The target was a bacterial glucose-6-phosphate isomerase.

Target sequence: MITVTARKLNEMKKVLMDETVFGPSEIYFVVKNPPQNITILLPNLLGKEFNKTYGHYHKPHYPEKYTLLYGKGAVLMQRLKNENDYFGDISKIKFVKLKLNKEFLIPKGFGHSLVNLGDVPLITKDDWNDKNASHLYEPITTKRGMGYYVVKGENGETEFVENCNYNNLPKLIW

Starting nanobody, numbered sequentially along the chain: EVQLVESGGGLVQAGGSLRLSCVASGITVGSNIMAWYRQPPGNERDWVATIYIIIIVYADSVKGRFTVSRDNAKNTLYLQMNSLEPEDTATYYCWDVWNKIWGQGTLVTVSS

Structure prediction before any mutation:
Amino acid sequence: MITVTARKLNEMKKVLMDETVFGPSEIYFVVKNPPQNITILLPNLLGKEFNKTYGHYHKPHYPEKYTLLYGKGAVLMQRLKNENDYFGDISKIKFVKLKLNKEFLIPKGFGHSLVNLGDVPLITKDDWNDKNASHLYEPITTKRGMGYYVVKGENGETEFVENCNYNNLPKLIW
Amino acid sequence: EVQLVESGGGLVQAGGSLRLSCVASGITVGSNIMAWYRQPPGNERDWVATIYIIIIVYADSVKGRFTVSRDNAKNTLYLQMNSLEPEDTATYYCWDVWNKIWGQGTLVTVSS
Repeated sequence: MITVTARKLNEMKKVLMDETVFGPSEIYFVVKNPPQNITILLPNLLGKEFNKTYGHYHKPHYPEKYTLLYGKGAVLMQRLKNENDYFGDISKIKFVKLKLNKEFLIPKGFGHSLVNLGDVPLITKDDWNDKNASHLYEPITTKRGMGYYVVKGENGETEFVENCNYNNLPKLIW
Repeated sequence: EVQLVESGGGLVQAGGSLRLSCVASGITVGSNIMAWYRQPPGNERDWVATIYIIIIVYADSVKGRFTVSRDNAKNTLYLQMNSLEPEDTATYYCWDVWNKIWGQGTLVTVSS
């Protein structure tokens, strides 16, 4: 059946570049109605960092399709060096801007986070179904986020800050 | 064919209130992602609020002053605007996210 979840800012602080930021008490919402789930990600900044989803891997590894319905956003996604070591090093990390009404495939093995790059809500649909795999958040929590934090630069440009809790991060592909 | 018709705009003094309506046909308001936008004179359209099912989210500039609601029987979306300020002066539009349809807009003028 249809379920609605909300991500509280306090829960997000474990994966933010700056855990002391102020913002809305709830920063994104998910309406689960497989195979068409809707994410609404607010346009606020979290300090200098663009608003984002928590980030997670699938366990077992399983692909997912996203479609941008409204707004401007991207997927930050990263692949484990050893697919059996969820807490290990990253072999590849990509930042892919979504195109309106176009399907984007997140391949199996990629942990991922949505990022709102705009000034309106980012609205996406995805085909996730919990019967295929579960969301695994702990590796992201333990490392305090994805391999890079995506921040708004002084001139409004998108910039990337390495997350020092990861070793030997590969160069971001974007 | 999908149509959205806004109404309820007008002239109001600062501190006052107005309720805007958006009557929809060709879609069901309660099952779609709907939004309110506003376009201040000489400026781009700004997001005001979005509603989907039980989720309602607001732009920071209107949070606490504006309330979105809907009446499914009348297939109508509402924007209750309280504590209006001169900066709220704009043409207000409802927007159907799925179908990419704008209404005609209704002008709200807030005098100081």

All structures and outcomes here were computed rather than measured, and may not reflect real binding.

The first candidate changed the binder's I to V at position 53 and I to K at 56, both in CDR2, and W to F at 98 in CDR3. I53 had grazed target I2 and V31, I56 had no lasting partner, and W98 had rested on target I38 and L69. With these swapped in, the binder was predicted to bind much like the starting design, which remained the baseline. V53 reached target V4, K56 stayed free, and F98 kept both of tryptophan's partners, suggesting that a smaller ring could do the same job.

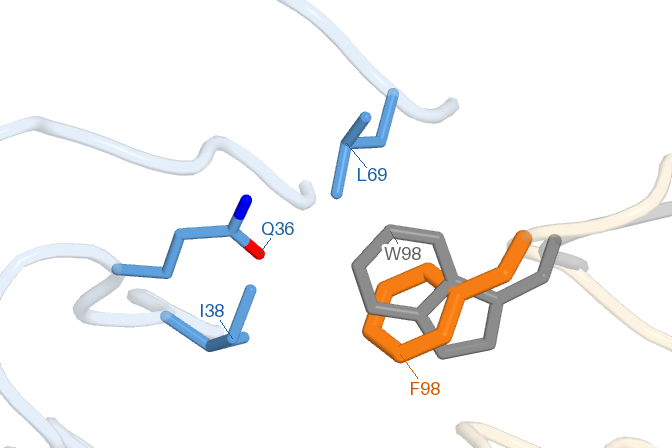
W to F at position 98 beside target Q36, I38 and L69, with the old side chain gray, the new one orange and target residues blue. These views use one predicted model apiece and draw its polar contacts as dashes; the text counts only contacts that most of the models share.

Next came I to R at position 53, I to L at 54 and K to R at 100. Beside the lightly engaged I53, I54 had leaned on target V4, while K100 had hydrogen-bonded to the backbone of target L69 and touched target L100. Predicted affinity was compromised. The model could not place the binder reliably, though a charge among the nonpolar neighbors of position 53 was one plausible cause.

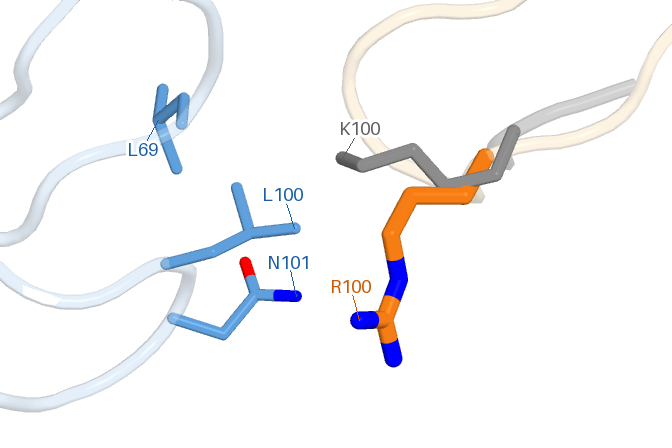
K to R at position 100, with target L69, L100 and N101.

Another candidate paired I to F at position 33, in CDR1, with I to L at 54. These isoleucines had contacted target I123 and V4, respectively. The computed binding outlook was likely negative, and no dependable arrangement emerged. Phenylalanine may have been too bulky beside target I123, but the leucine could have contributed.

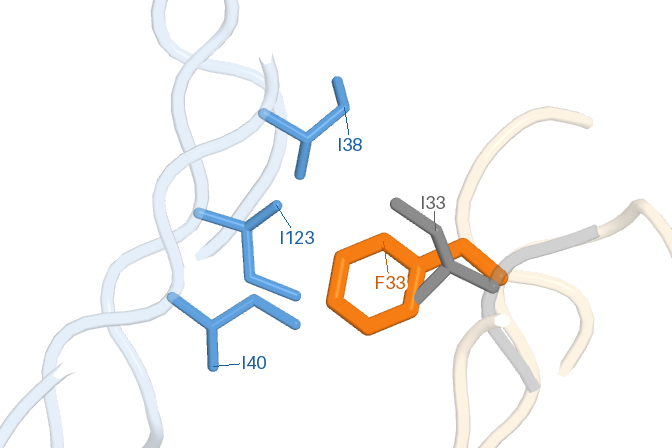
I to F at position 33, laid onto the earlier design's pose, with target I38, I40 and I123.

Y to W at position 52 was tried alone. This CDR2 tyrosine had lain against V31, I38 and I40, all on target strands. Binding-wise, the variant was predicted to be severely impaired, and its placement became uncertain. Since tryptophan is also aromatic, the loss suggested that the site depended on tyrosine's size, shape or hydroxyl.

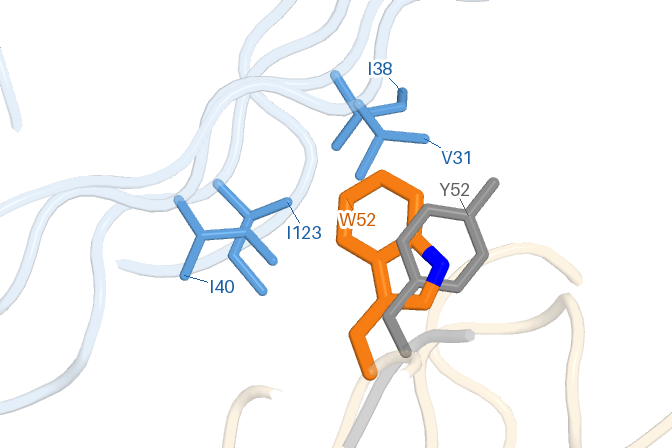
Y to W at position 52, with target V31, I38, I40 and I123.

Y to R at position 52 was then combined with I to R at 53, replacing both the ring on target V31, I38 and I40 and its neighbor near target I2. The model expected binding to fall sharply and offered no trustworthy contacts. Burying two positive charges against hydrocarbon side chains would probably have cost them their water with little in return.

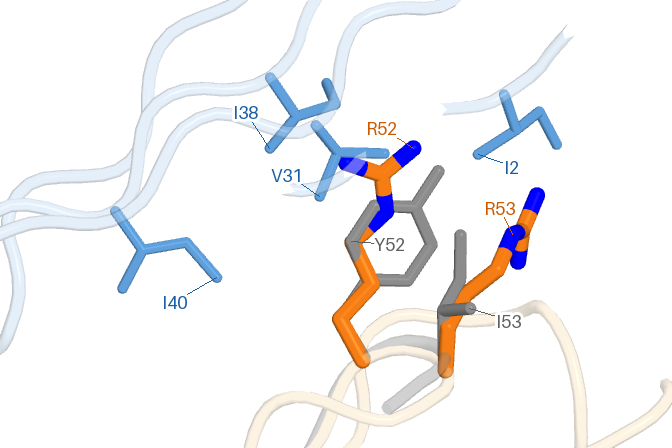
Y to R at position 52 and I to R at 53, laid onto the earlier design's pose, with target I2, V31, I38 and I40.

Three CDR2 replacements followed: T to F at position 50, Y to F at 52 and I to L at 54. T50 had skimmed target P121 and I123, Y52 had covered the nonpolar strand patch, and I54 had met target V4. The model's call was worse binding, with no settled geometry. A new ring at 50 might have crowded the interface, but its effect could not be separated from the lost tyrosine hydroxyl or the leucine.

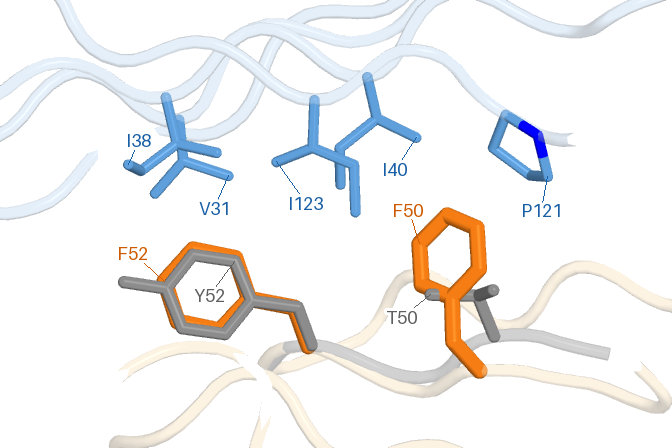
Y to F at position 52 and T to F at 50, with target V31, I38, I40, P121 and I123.

The next candidate carried I to V at position 33 and I to N at 53. I33 had pressed on target I123, and I53 had brushed target I2 and V31. Swapping these in left a binder predicted to be weaker, with contacts too uncertain to read. Both replacements removed nonpolar surface, which this greasy part of the target may have needed.

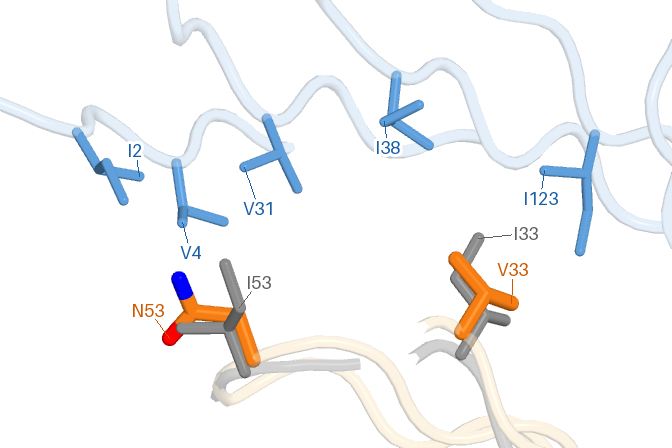
I to V at position 33 and I to N at 53, with target I2, V4, V31, I38 and I123.

Y to D at position 52 and I to T at 53 revisited the pair facing target I2, V31, I38 and I40. Predicted affinity was badly compromised, and the binder found no convincing position. Short, charged aspartate was probably a poor substitute for a broad ring on a hydrophobic surface, although the threonine was not tested separately.

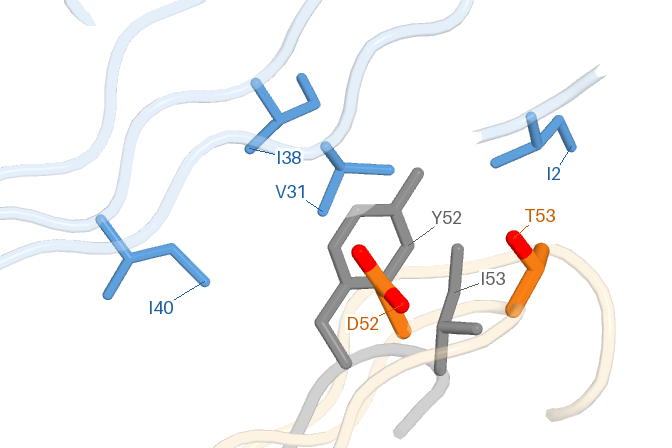
Y to D at position 52 and I to T at 53, with target I2, V31, I38 and I40.

Y to M at position 52 came with I to F at 54. The tyrosine had engaged target V31, I38 and I40, and the isoleucine target V4. The computed outlook was strongly negative, again without a reliable structure. Both new side chains were nonpolar, so hydrophobicity alone seemed insufficient without the matching shape.

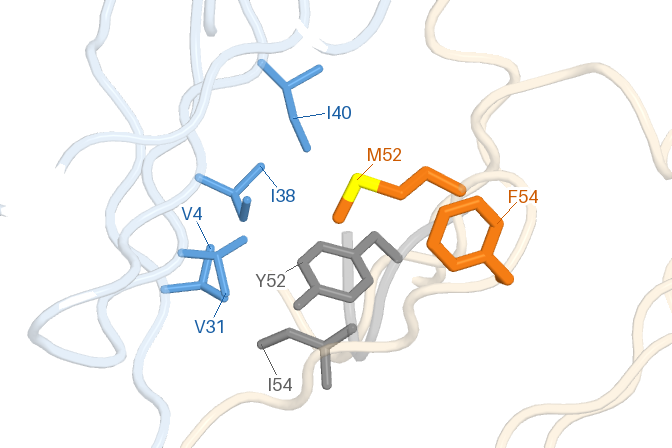
Y to M at position 52 and I to F at 54, with target V4, V31, I38 and I40.

The starting design, still the baseline, next received I to K at position 56, W to L at 98 and K to H at 100. I56 had been unengaged, W98 had touched target I38 and L69, and K100 had contacted target L100 and the L69 backbone. Binding-wise, this variant was predicted to be improved, and it became the baseline.

L98 kept the contact with target L69, neither K56 nor H100 held a steady partner, and binder I53 settled against target V31. The gain came despite a lost hydrogen bond. Perhaps the smaller leucine let the loops seat better, but no single replacement could be credited.

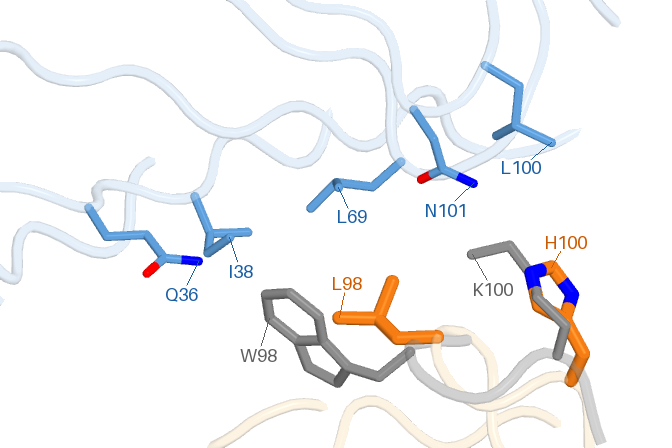
W to L at position 98 and K to H at 100, with target Q36, I38, L69, L100 and N101.

On this baseline, S to T at position 31 altered a CDR1 residue with no persistent target contact. The model expected binding to hold, and the replacement was not kept. Threonine was equally unengaged, so its extra methyl group apparently had nothing to meet.

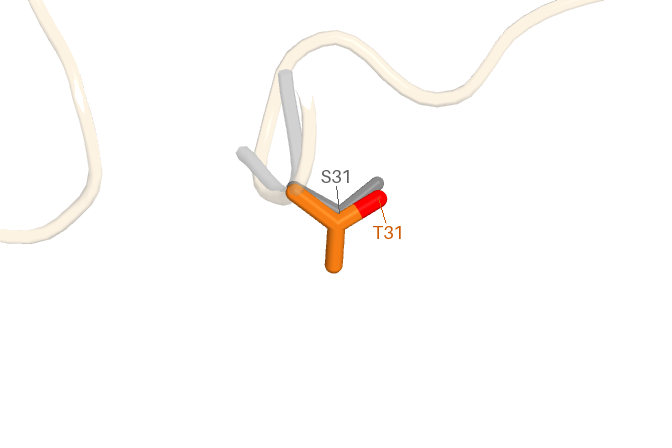
S to T at position 31, with no target residue close enough to draw.

V to I at position 57, in CDR2, was paired with W to I at 95, in CDR3. V57 had sat against target F29 and L42, and W95 against target Y70. The model's call was far better binding, and both replacements entered the baseline.

I57 kept valine's partners and added target P121, whereas I95 made no regular contact and binder Y52 lost target I38. Isoleucine's extra carbon plausibly filled a gap beside the target's loops. Removing the bulky tryptophan may also have eased the fit.

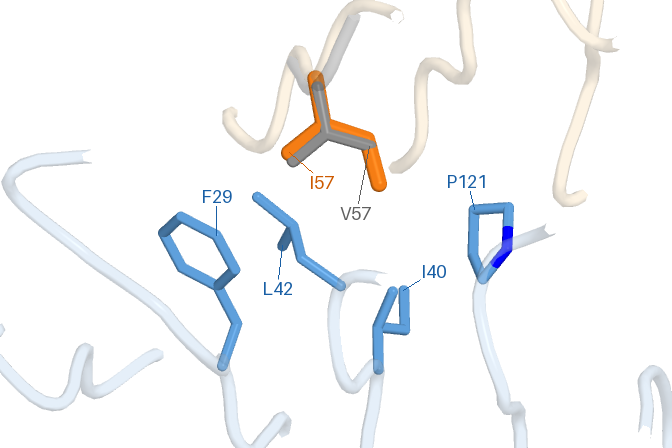
V to I at position 57, with target F29, I40, L42 and P121.

Then came I to F at position 33 and I to S at 53. I33 had rested on target I123, and I53 by now lay against target V4 and V31. With these swapped in, the binder ended up much weaker in the prediction and could not be placed with confidence. Crowding at 33, lost nonpolar contact at 53, or both could have been responsible.

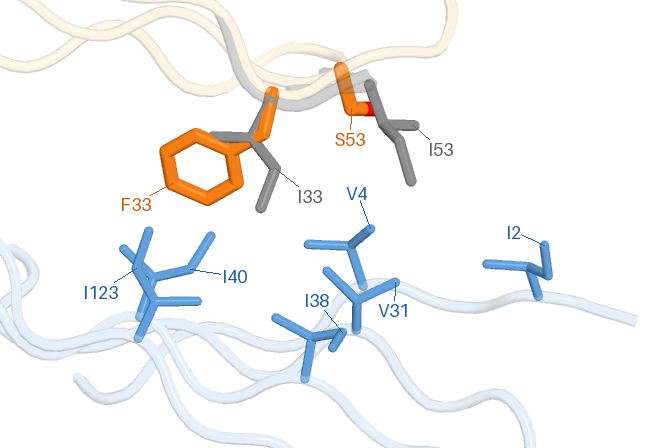
I to F at position 33 and I to S at 53, with target I2, V4, V31, I38, I40 and I123.

I to T at position 54 was made alone, at the residue leaning on target V4. Predicted affinity was improved, and the threonine was carried forward. T54 only grazed target V4, so the contacts did not explain the gain. If the position was partly exposed, a smaller side chain with a hydroxyl may have suited the surrounding water while retaining isoleucine's branching near the backbone.

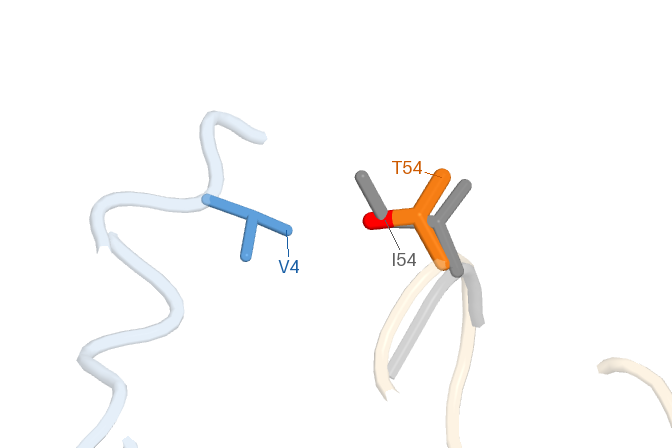
I to T at position 54, with target V4.

The same replacement, I to T, was then made at position 33, the partner of target I123. The computed outlook was strongly negative, so the baseline stood. T33 scarcely reached target I123, and binder I53 lost target V4, although binder H100 gained target Y70. This single change showed that position 33 mattered in its own right, probably because it needed isoleucine's reach and nonpolar surface.

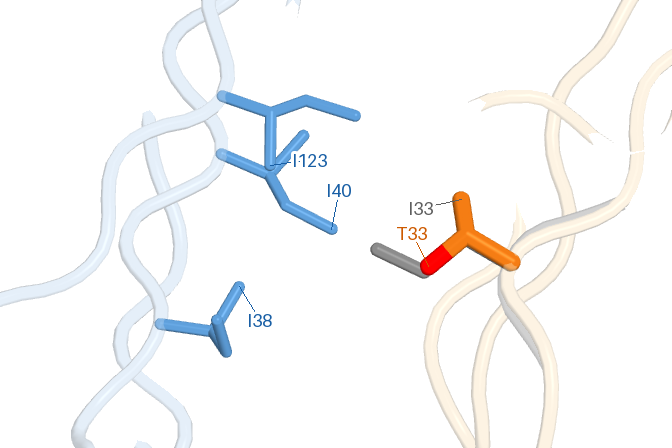
I to T at position 33, with target I38, I40 and I123.

Another candidate combined I to V at position 57, I to W at 95 and H to R at 100. I57 had spanned target F29, L42 and P121, I95 had been free, and H100 had brushed target L69 and Y70. Binding-wise, the variant was predicted to be greatly impaired.

The binder shifted, and its V57, W47 and I53 lost target P121, V120 and V4, respectively. W95 only skimmed target Y70. R100 hydrogen-bonded to the backbone of target L69 and touched target L100, but this apparently could not offset the poorer nonpolar fit.

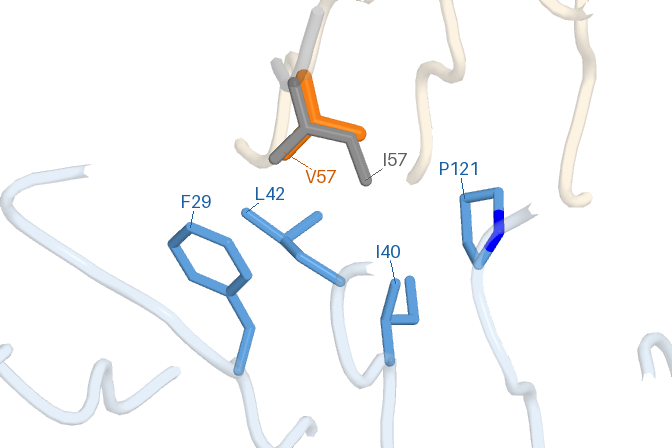
I to V at position 57, with target F29, I40, L42 and P121.

V to I at position 97 lengthened a CDR3 side chain that had rested on target Y70. The model expected binding to stay about level, and the baseline kept valine. I97 retained target Y70 and added I123, while binder W47 lost target V120. The gain and loss may have cancelled out.

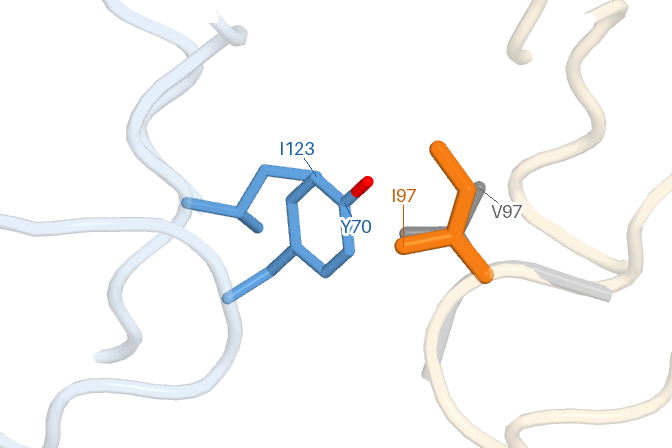
V to I at position 97, with target Y70 and I123.

I to V at position 57 was also tried with L to W at 98 and H to K at 100. I57 had contacted target F29, L42 and P121, L98 had met target L69 and I123, and H100 had grazed target L69 and Y70. The model's call was far worse binding.

V57 again missed target P121, W98 found no stable partner, and binder I53 lost target V4. New contacts from binder K100, Y52 and I55 to target L100, I38 and I40, respectively, did not appear to compensate. Both candidates restoring V57 fared poorly, which pointed to isoleucine's value there without isolating it.

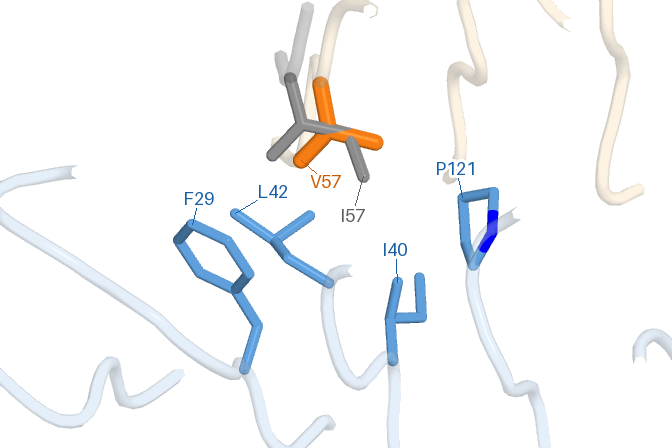
I to V at position 57, with target F29, I40, L42 and P121.

The best design overall was the baseline that took I to T at position 54. It also carried I to K at 56, V to I at 57, W to I at 95, W to L at 98 and K to H at 100. It was predicted to bind far better than the start, with a confidently modelled interface.

Final sequence: EVQLVESGGGLVQAGGSLRLSCVASGITVGSNIMAWYRQPPGNERDWVATIYITIKIYADSVKGRFTVSRDNAKNTLYLQMNSLEPEDTATYYCIDVLNHIWGQGTLVTVSS

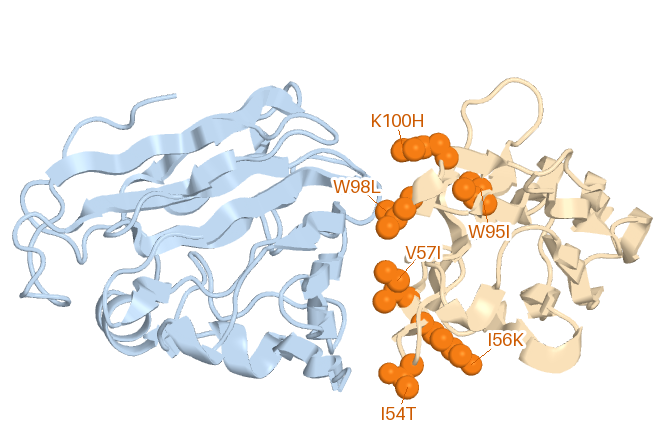
The whole final complex, with the target pale blue, the binder pale orange and side chains that differ from the start as orange spheres.

For this target, the predictions favored a closely fitted, largely nonpolar surface. In CDR2, Y52 covered target V31 and I40, I53 met V4 and V31, I55 met V4 and F29, and I57 bridged F29, L42 and P121. Binder I33 rested on target I123, V97 on Y70, and L98 on L69 and I123. Two framework aromatics, never varied, completed the interface: Y37 hydrogen-bonded to target Y70 and touched V120, and W47 lay against target P43, V120 and P121.

The favored side chains were tyrosine at 52, isoleucine at 33 and threonine at 54, each supported by a single replacement. Isoleucine at 57 and 95, leucine at 98 and a branched nonpolar residue at 53 drew support only from combined changes. The predictions argued against replacing Y52, enlarging or shrinking I33, putting polar or charged groups at 53, and sacrificing nonpolar fit to regain a hydrogen bond at binder position 100.